# Reading the interface between a minibinder and ribosomal protein bS6

The target is small ribosomal subunit protein bS6 from Desulfurella: MHYDFLYIVQPNVTDEEFDTMLLDVVSRIESNGGKVLKKAIWGKKQLAYPIKKYRQGIYVNLFYEAPPTVPKQIESFLALKDDILRQMTVKTLKKDIARLTLVAQKTENTETQSETN

The starting binder is a helical design of 92 residues: NSEDEEDLSEEELLVLMNNAADEAFDMLKEFEAAGDDLDDEEKRRKVLAALMEIEQLLEIAEKKYPGSEVLREPVKKAEKARERLKEFLENQ

The site spans a face of the target's β-sheet, where Leu6, Ile8, Trp42, Tyr59, Met88 and Val90 offer nonpolar surface among the charged Asp4, Lys38, Lys45 and Arg86. A target loop running from Ala48 to Lys52 borders it, as does a helix carrying Asp96 and Arg99. The binder meets this surface mainly with its second helix.

All structures and changes in binding described here come from a computer model's assessment of predicted interfaces, and none is measured. Each step adds mutations to the incumbent, the best design so far, and is judged against it.

## Step 1: E3P/R45N/A49I

Q: Binder Glu3 has no steady contact. On the binder's second helix, Arg45 rests on target Trp42 near the like charge of Lys38, and Ala49 grazes target Leu6 and Trp42. What do proline, asparagine and isoleucine do here?

A: Predicted binding stays about the same, and the starting design remains the incumbent. Binder Asn45 keeps the Trp42 contact, and Ile49 reaches target Trp42, Lys45 and Tyr59. Binder Leu48 loses touch with Trp42, however, so gains and losses may cancel.

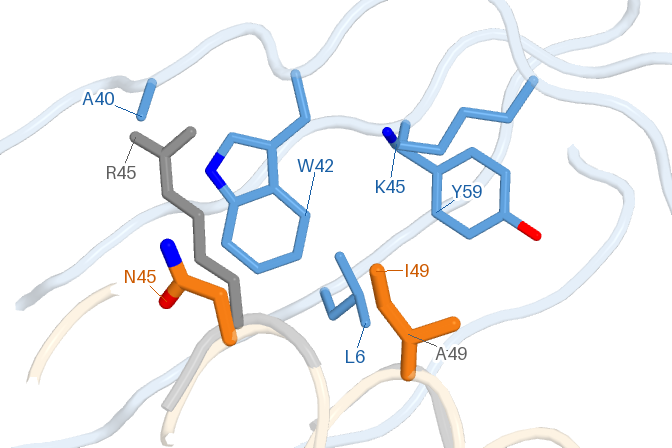
A49I and R45N beside target Trp42, Lys45 and Tyr59, with old side chains gray, new ones orange and target residues blue. Each close-up shows one of several predicted models, with close polar atoms joined by dashes; the description keeps to bonds found in a majority of the models.

## Step 2: E41Q/E53D/L89M

Q: Binder Glu41 forms salt bridges with target Lys38 and Arg99, Glu53 brushes target Ala48 and Arg86, and Leu89 lies against target Leu93. How do three conservative mutations fare?

A: They are predicted to weaken binding. Binder Gln41 keeps only a hydrogen bond to Lys38, Asp53 just reaches Ala48, and Met89 leaves Leu93. The lost charge pairing or nonpolar contact may be responsible, even though binder Asp40 picks up target Arg99.

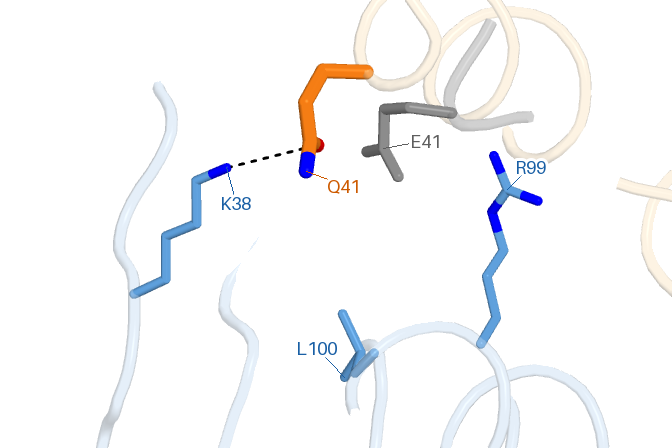
E41Q with target Lys38, Arg99 and Leu100.

## Step 3: D4A/N19R/Q92N

Q: Binder Asp4 skims target Lys52, Asn19 has no regular partner, and the terminal Gln92 makes a backbone hydrogen bond to target Lys95. What follows from changing all three?

A: Binding is predicted to hold level, so the incumbent stays. Binder Ala4 has no steady contact, Arg19 only grazes target Ala48, and Asn92 keeps the hydrogen bond, as suits an interaction made through the backbone.

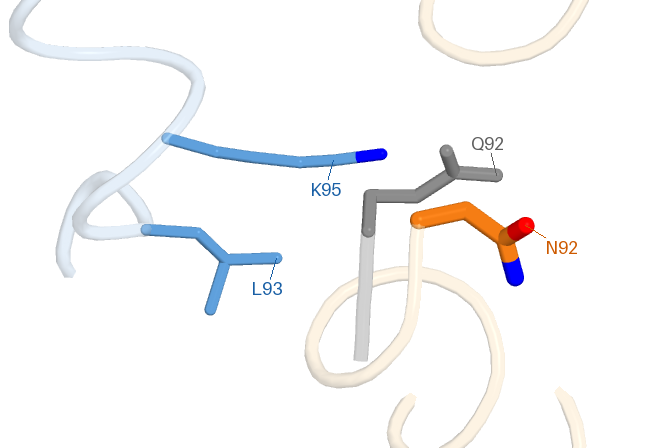
Q92N near target Leu93 and Lys95.

## Step 4: D4G/L48V/E90P

Q: Binder Asp4 lightly touches target Lys52, Leu48 sits against target Asp4 and Trp42, and Glu90 leans on target Leu93. What happens with glycine, valine and proline?

A: The trio is predicted to weaken binding sharply, and the model cannot place the binder reliably. Valine is shorter than leucine and less comfortable in a helix, while proline could disturb the end of the third helix. Either might contribute.

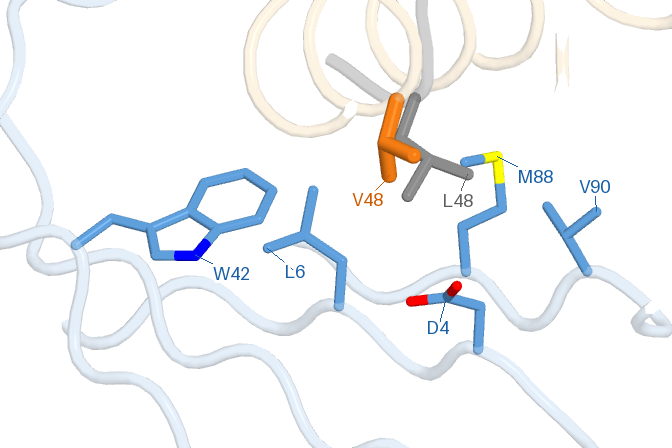
L48V among target Asp4, Leu6, Trp42, Met88 and Val90.

## Step 5: L16I/R44L/L48A

Q: Binder Leu16, on the first helix, contacts target Tyr49. Binder Arg44 pairs with target Asp4 and hydrogen-bonds to Asn61, close to the like charge of Arg99, while Leu48 meets target Asp4 and Trp42. How does this all-nonpolar set do?

A: Predicted binding weakens greatly, again without a trustworthy pose. Shortening binder Leu48 is common to this step and the previous one, which makes it a suspect, though it does not change alone.

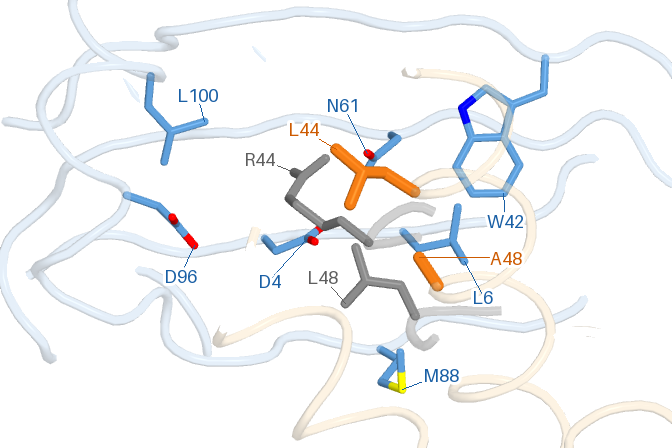
L48A and R44L with target Asp4, Leu6, Trp42 and Asn61.

## Step 6: D4A/A49I/E55L

Q: Each of these binder residues makes only glancing contact: Asp4 with target Lys52, Ala49 with target Leu6 and Trp42, and Glu55 with target Met88. What do nonpolar replacements bring?

A: They are predicted to strengthen binding, and all three enter the new incumbent. Binder Ile49 nestles against target Trp42, Lys45 and Tyr59, Leu55 settles on Met88, and Ala4 stays marginal. Fuller nonpolar packing is the likely reason. Since A49I and D4A each appeared in an earlier neutral step, E55L or the combination may be what matters.

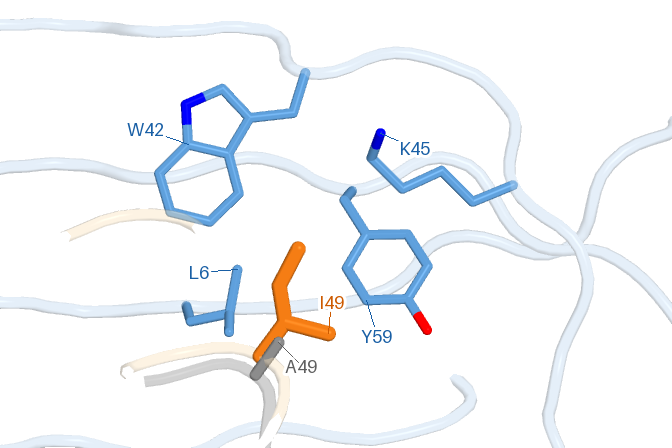
A49I with target Leu6, Trp42, Lys45 and Tyr59.

## Step 7: A4D/R44Y/I49F

Q: Binder Ala4 grazes target Lys52, Arg44 now bridges to target Asp4 and Asp96, and Ile49 meets target Trp42, Lys45 and Tyr59. What comes of restoring the aspartate and adding two rings?

A: The combination is predicted to weaken binding. Binder Asp4 finds no steady partner, and Tyr44 trades the salt bridges for packing and a hydrogen bond to target Asp4. Binder Phe49 keeps Lys45 and Tyr59 but loses Trp42, so a flat ring may fit here less well than isoleucine.

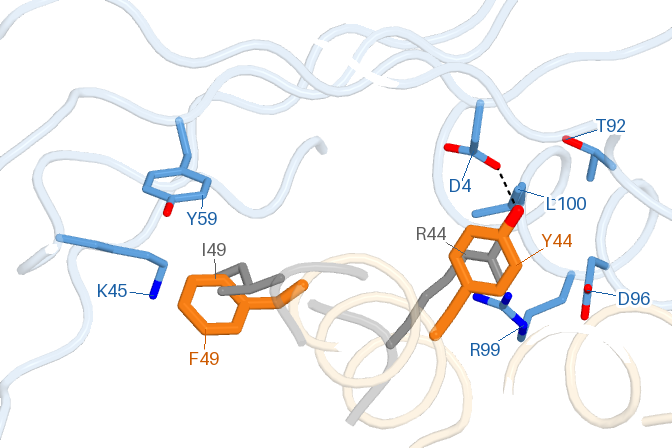
R44Y and I49F with target Asp4, Lys45, Tyr59 and Asp96.

## Step 8: S2E/E5V

Q: Binder Ser2 and Glu5 lie in the N-terminal tail, with no lasting hold on the target. Does moving the negative charge and adding a valine matter?

A: Predicted binding is essentially unchanged, and neither mutation is kept. The new residues also lack steady contacts, probably because this part of the tail stays in solvent.

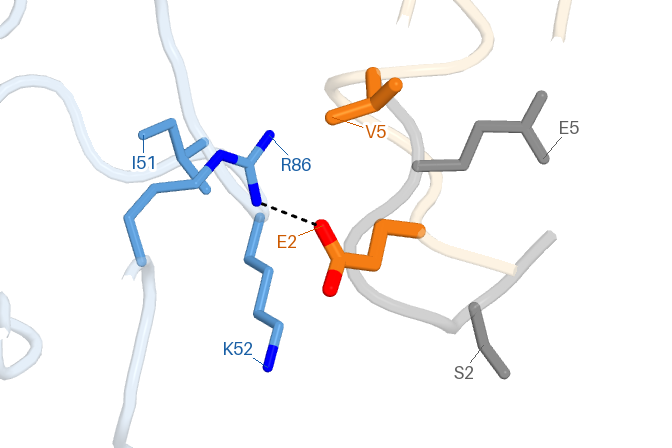
S2E and E5V near target Ile51, Lys52 and Arg86, with the old binder laid onto the new pose.

## Step 9: R45K/Q56E

Q: Binder Arg45 rests on target Trp42 near target Lys45, and binder Gln56 lies along target Arg86 and hydrogen-bonds to it. What do lysine and glutamate change?

A: The pair is predicted to leave binding about where it was, and the incumbent stands. Binder Lys45 behaves like the arginine, and Glu56 forms a salt bridge with Arg86. That bridge may be worth little more than the hydrogen bond, since charged groups pay to shed water.

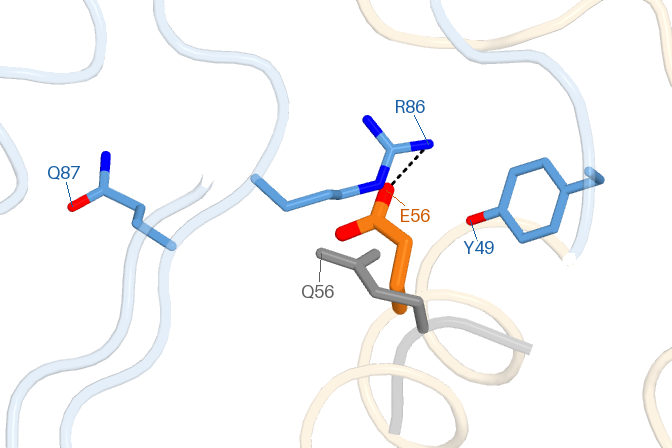
Q56E with target Tyr49, Arg86 and Gln87.

## Step 10: L48R/E90R/Q92Y

Q: In the incumbent, binder Leu48 sits among target Asp4, Trp42, Met88 and Val90. Binder Glu90 contacts target Leu93, and Gln92 brushes target Lys95 and Asp96. How are two arginines and a tyrosine received?

A: They are predicted to weaken binding severely, leaving no dependable pose. Although target Asp4 is nearby, binder position 48 has mostly nonpolar surroundings, where an arginine would probably be costly to bury.

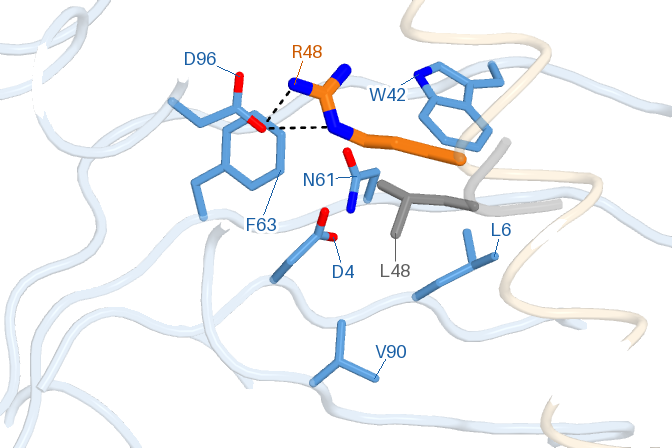
L48R with target Asp4, Leu6, Trp42 and Val90.

## Step 11: E41W/L48R/K86V

Q: Binder Glu41 pairs with target Lys38 and Arg99, Leu48 occupies its patch beside target Trp42, and Lys86 has no steady contact. What happens when L48R comes with these partners?

A: Predicted binding is again much weaker, and the binder's placement is uncertain. The shared arginine is a plausible cause, but tryptophan at binder position 41 also gives up the charge pairing.

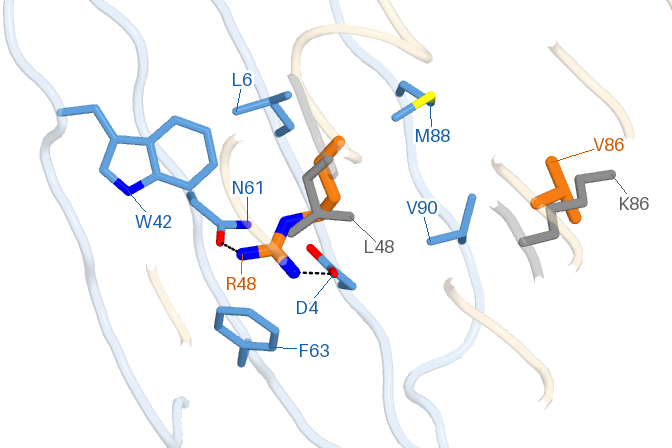
L48R and K86V with target Asp4, Trp42, Met88 and Val90.

## Step 12: L16I/L48W/E90F

Q: Binder Leu16 touches target Tyr49, Leu48 lies between target Trp42 and Met88, and Glu90 meets target Leu93. What do an isomer and two aromatic side chains do?

A: This set is predicted to weaken binding heavily, and no convincing complex emerges. Tryptophan may be too bulky for the space leucine fills, although the other mutations could share the cost.

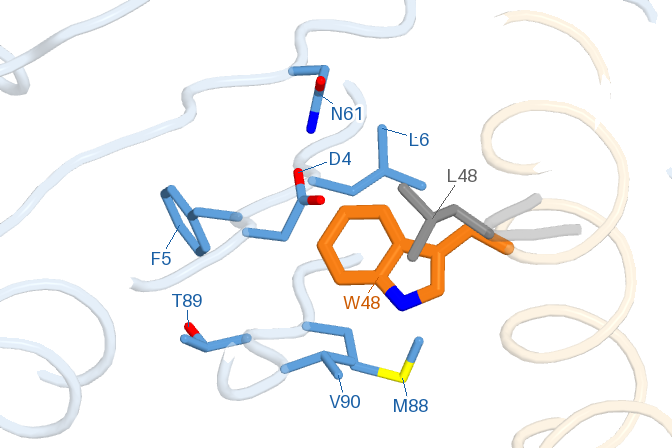
L48W with target Asp4, Phe5, Leu6, Met88 and Val90.

## Step 13: R44L/L48A/L55M

Q: Binder Arg44 bridges to target Asp4 and Asp96, Leu48 contacts target Asp4, Trp42, Met88 and Val90, and Leu55 covers Met88. How do R44L and L48A fare in this background, alongside a methionine?

A: Predicted binding weakens by a wide margin. Binder Met55 still meets Met88, but Leu44 has no steady contact and Ala48 retains only Trp42. Alanine probably leaves a gap over the sheet, perhaps compounded by the loss at position 44.

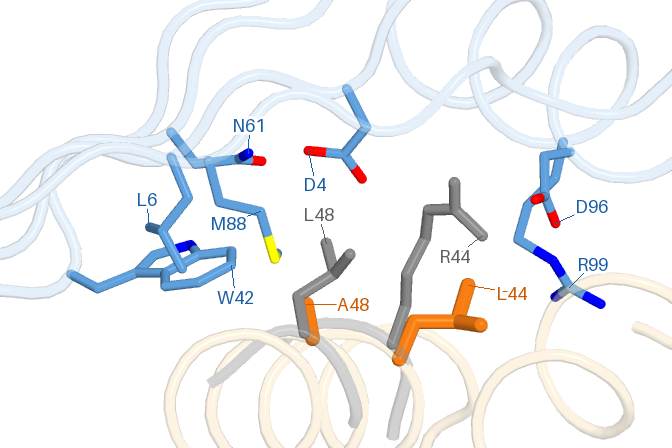
L48A and R44L with target Asp4, Trp42, Met88 and Asp96.

## Step 14: E41V/L48F/L89M

Q: Binder Glu41 holds target Lys38 and Arg99, Leu48 fills its usual patch, and Leu89 skims target Val90, Leu93 and Asp96. What do valine, phenylalanine and methionine offer?

A: Together they are predicted to weaken binding greatly. Yet binder Phe48 keeps leucine's neighbours and adds target Phe5 and Leu6, Met89 rests on target Val90, and Val41 reaches target Val103. More contact need not mean a better fit: the ring may crowd the site, and the salt bridges from position 41 are gone.

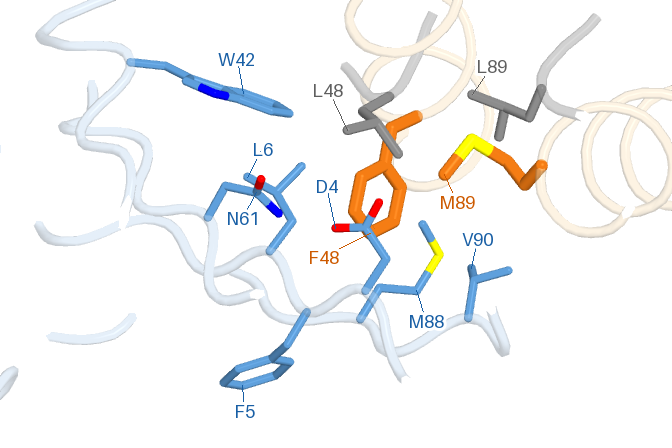
L48F and L89M with target Phe5, Leu6, Trp42, Met88 and Val90.

## Step 15: A4Q/R44N/E90D

Q: Binder Ala4 grazes target Lys52, and Glu90 leans on target Leu93. Binder Arg44 pairs with target Asp4 and Asp96 while lying near the positive Arg99. Where do glutamine, asparagine and aspartate lead?

A: They are predicted to strengthen binding, and the incumbent takes all three. The contacts do not readily explain why. Binder Gln4 has no steady partner, Asn44 only brushes target Asp4 and Asn61, and Asp90 lightly touches target Lys91 to Leu93. Elsewhere, binder Lys86 gains target Val90 while Glu41 loses Arg99. Relief of repulsion near Arg99 may help, and the salt bridges of Arg44 appear dispensable.

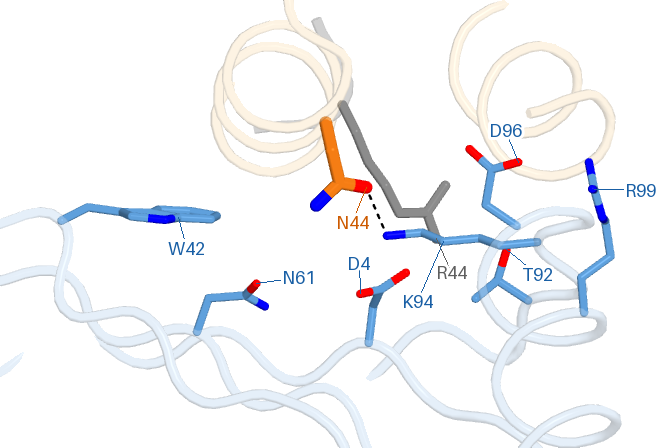
R44N with target Asp4, Asn61, Asp96 and Arg99.

## Step 16: E53D/L57E/I60M

Q: Binder Glu53 contacts target Ala48, while Leu57 and Ile60 both lie against target Tyr49. How does this loop respond to aspartate, glutamate and methionine?

A: The mutations are predicted to weaken binding drastically, with no reliable docking. A likely contributor is binder Glu57, which puts a charge where leucine covered the tyrosine ring.

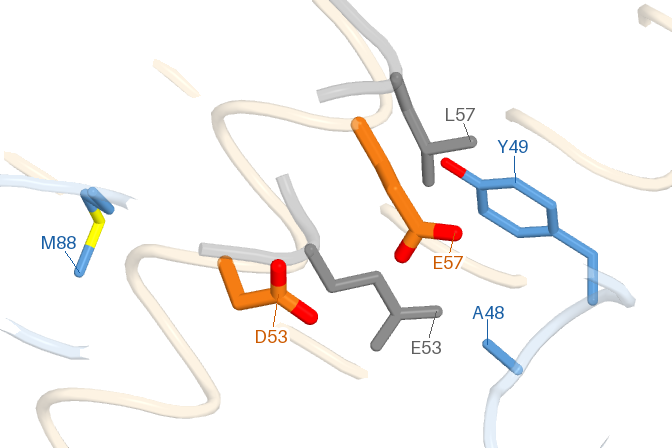
L57E and E53D near target Ala48, Tyr49 and Met88, with the variant laid onto the earlier design's pose.

## Step 17: N1S/Q56H

Q: Binder Asn1 just touches target Ala79. Binder Gln56 hydrogen-bonds to target Tyr49 and Arg86 and lies along the arginine. What do serine and histidine make of these positions?

A: The pair is predicted to strengthen binding and is carried forward. Binder His56 keeps both hydrogen bonds and presses against target Tyr49, Ile51 and Arg86, although binder Glu53 and Ile60 lose their packing on the loop. With Ser1 making no steady contact, the likelier source is the histidine ring, which combines polar atoms with a flat surface.

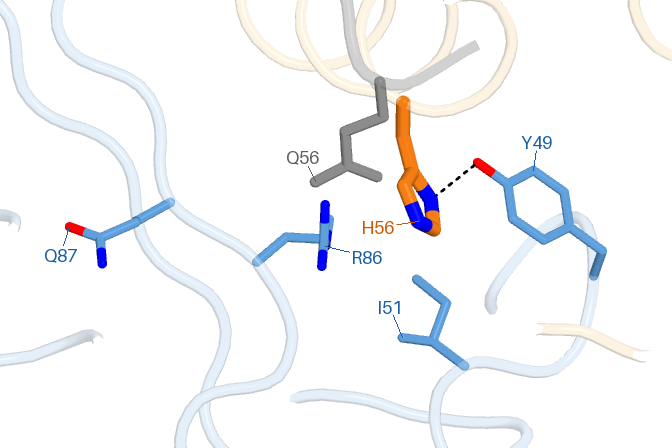
Q56H with target Tyr49, Ile51, Arg86 and Gln87.

## Step 18: L16Q/D40K

Q: Binder Leu16 rests on target Tyr49, and Asp40 is at the edge of reach of target Arg99. What results from a polar swap and a charge reversal?

A: Predicted binding weakens, so the incumbent stays. Binder Gln16 merely grazes target Ala48 and Tyr49, and Lys40 has no steady contact. Less cover for the tyrosine probably hurts, and a positive charge near Arg99 may too.

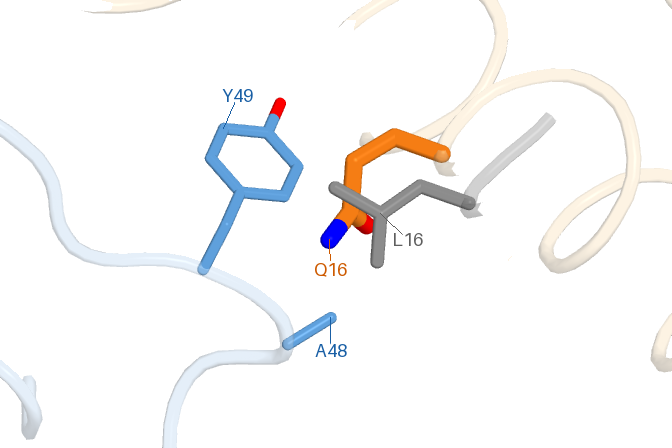
L16Q beside target Ala48 and Tyr49.

## Step 19: I49M/M52K/E53K

Q: Binder Ile49 meets target Trp42, Lys45 and Tyr59. Binder Met52 reaches across target Leu6, Ile8, Arg86, Gln87 and Met88, and Glu53 brushes target Ala48 and Tyr49. What do a methionine and two lysines do?

A: They are predicted to weaken binding sharply, and the model settles on no clear arrangement. Binder Lys52 would bring a charge into a largely nonpolar hollow beside target Arg86, a plausible cause that the other mutations prevent us from isolating.

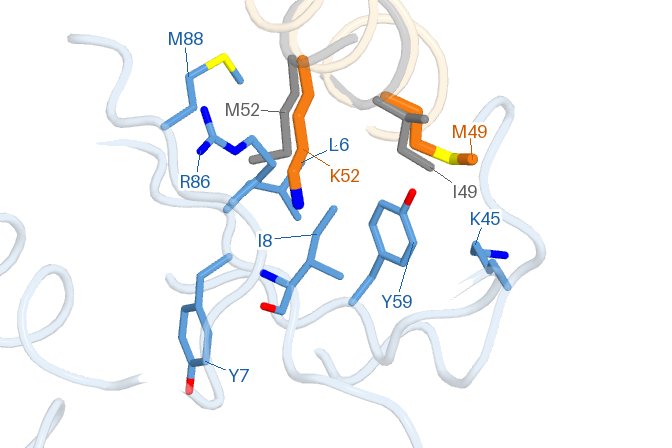
M52K and I49M near target Leu6, Ile8, Tyr59, Arg86 and Met88, with the variant laid onto the earlier design's pose.

## What this target wants from a binder

The best design is the incumbent from step 17: SSEQEEDLSEEELLVLMNNAADEAFDMLKEFEAAGDDLDDEEKNRKVLIALMEILHLLEIAEKKYPGSEVLREPVKKAEKARERLKEFLDNQ

It differs from the start by N1S/D4Q/R44N/A49I/E55L/Q56H/E90D, has a confidently modelled interface and is predicted to bind far more strongly.

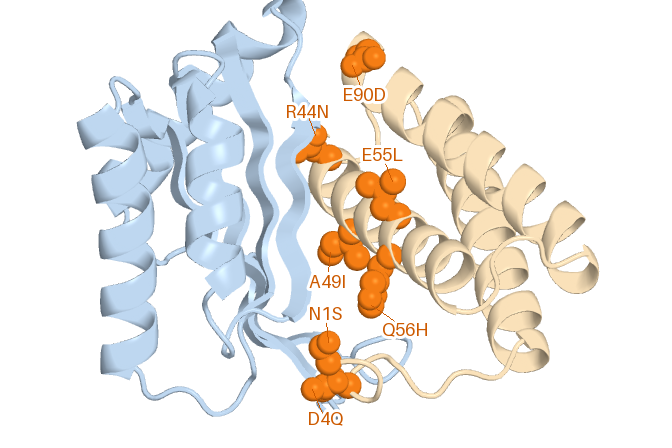
The whole final complex, with the target pale blue, the binder pale orange and side chains that differ from the start as orange spheres.

The predictions favor a nonpolar stripe along the binder's second helix. Leu48 and Ile49 flank target Trp42, Met52 covers target Leu6 and Ile8, and Leu51 and Leu55 meet target Met88. Around the target's Tyr49 loop, they favor binder Leu16 and Leu57 for nonpolar cover, with His56 both packing and hydrogen-bonding between Tyr49 and Arg86.

At the rim, the favored design keeps binder Glu41 opposite target Lys38, pairs Glu59 with target Arg86, and has a small, neutral asparagine at position 44. The first few binder residues seem to tolerate varied side chains.

The predictions argue against making binder Leu48 smaller, bulkier or charged, putting charges at positions 52 or 57, making position 16 polar, or removing the acid at 41. Because mutations always arrive in groups, these remain inferences, and the evidence for keeping Leu48 is the most consistent.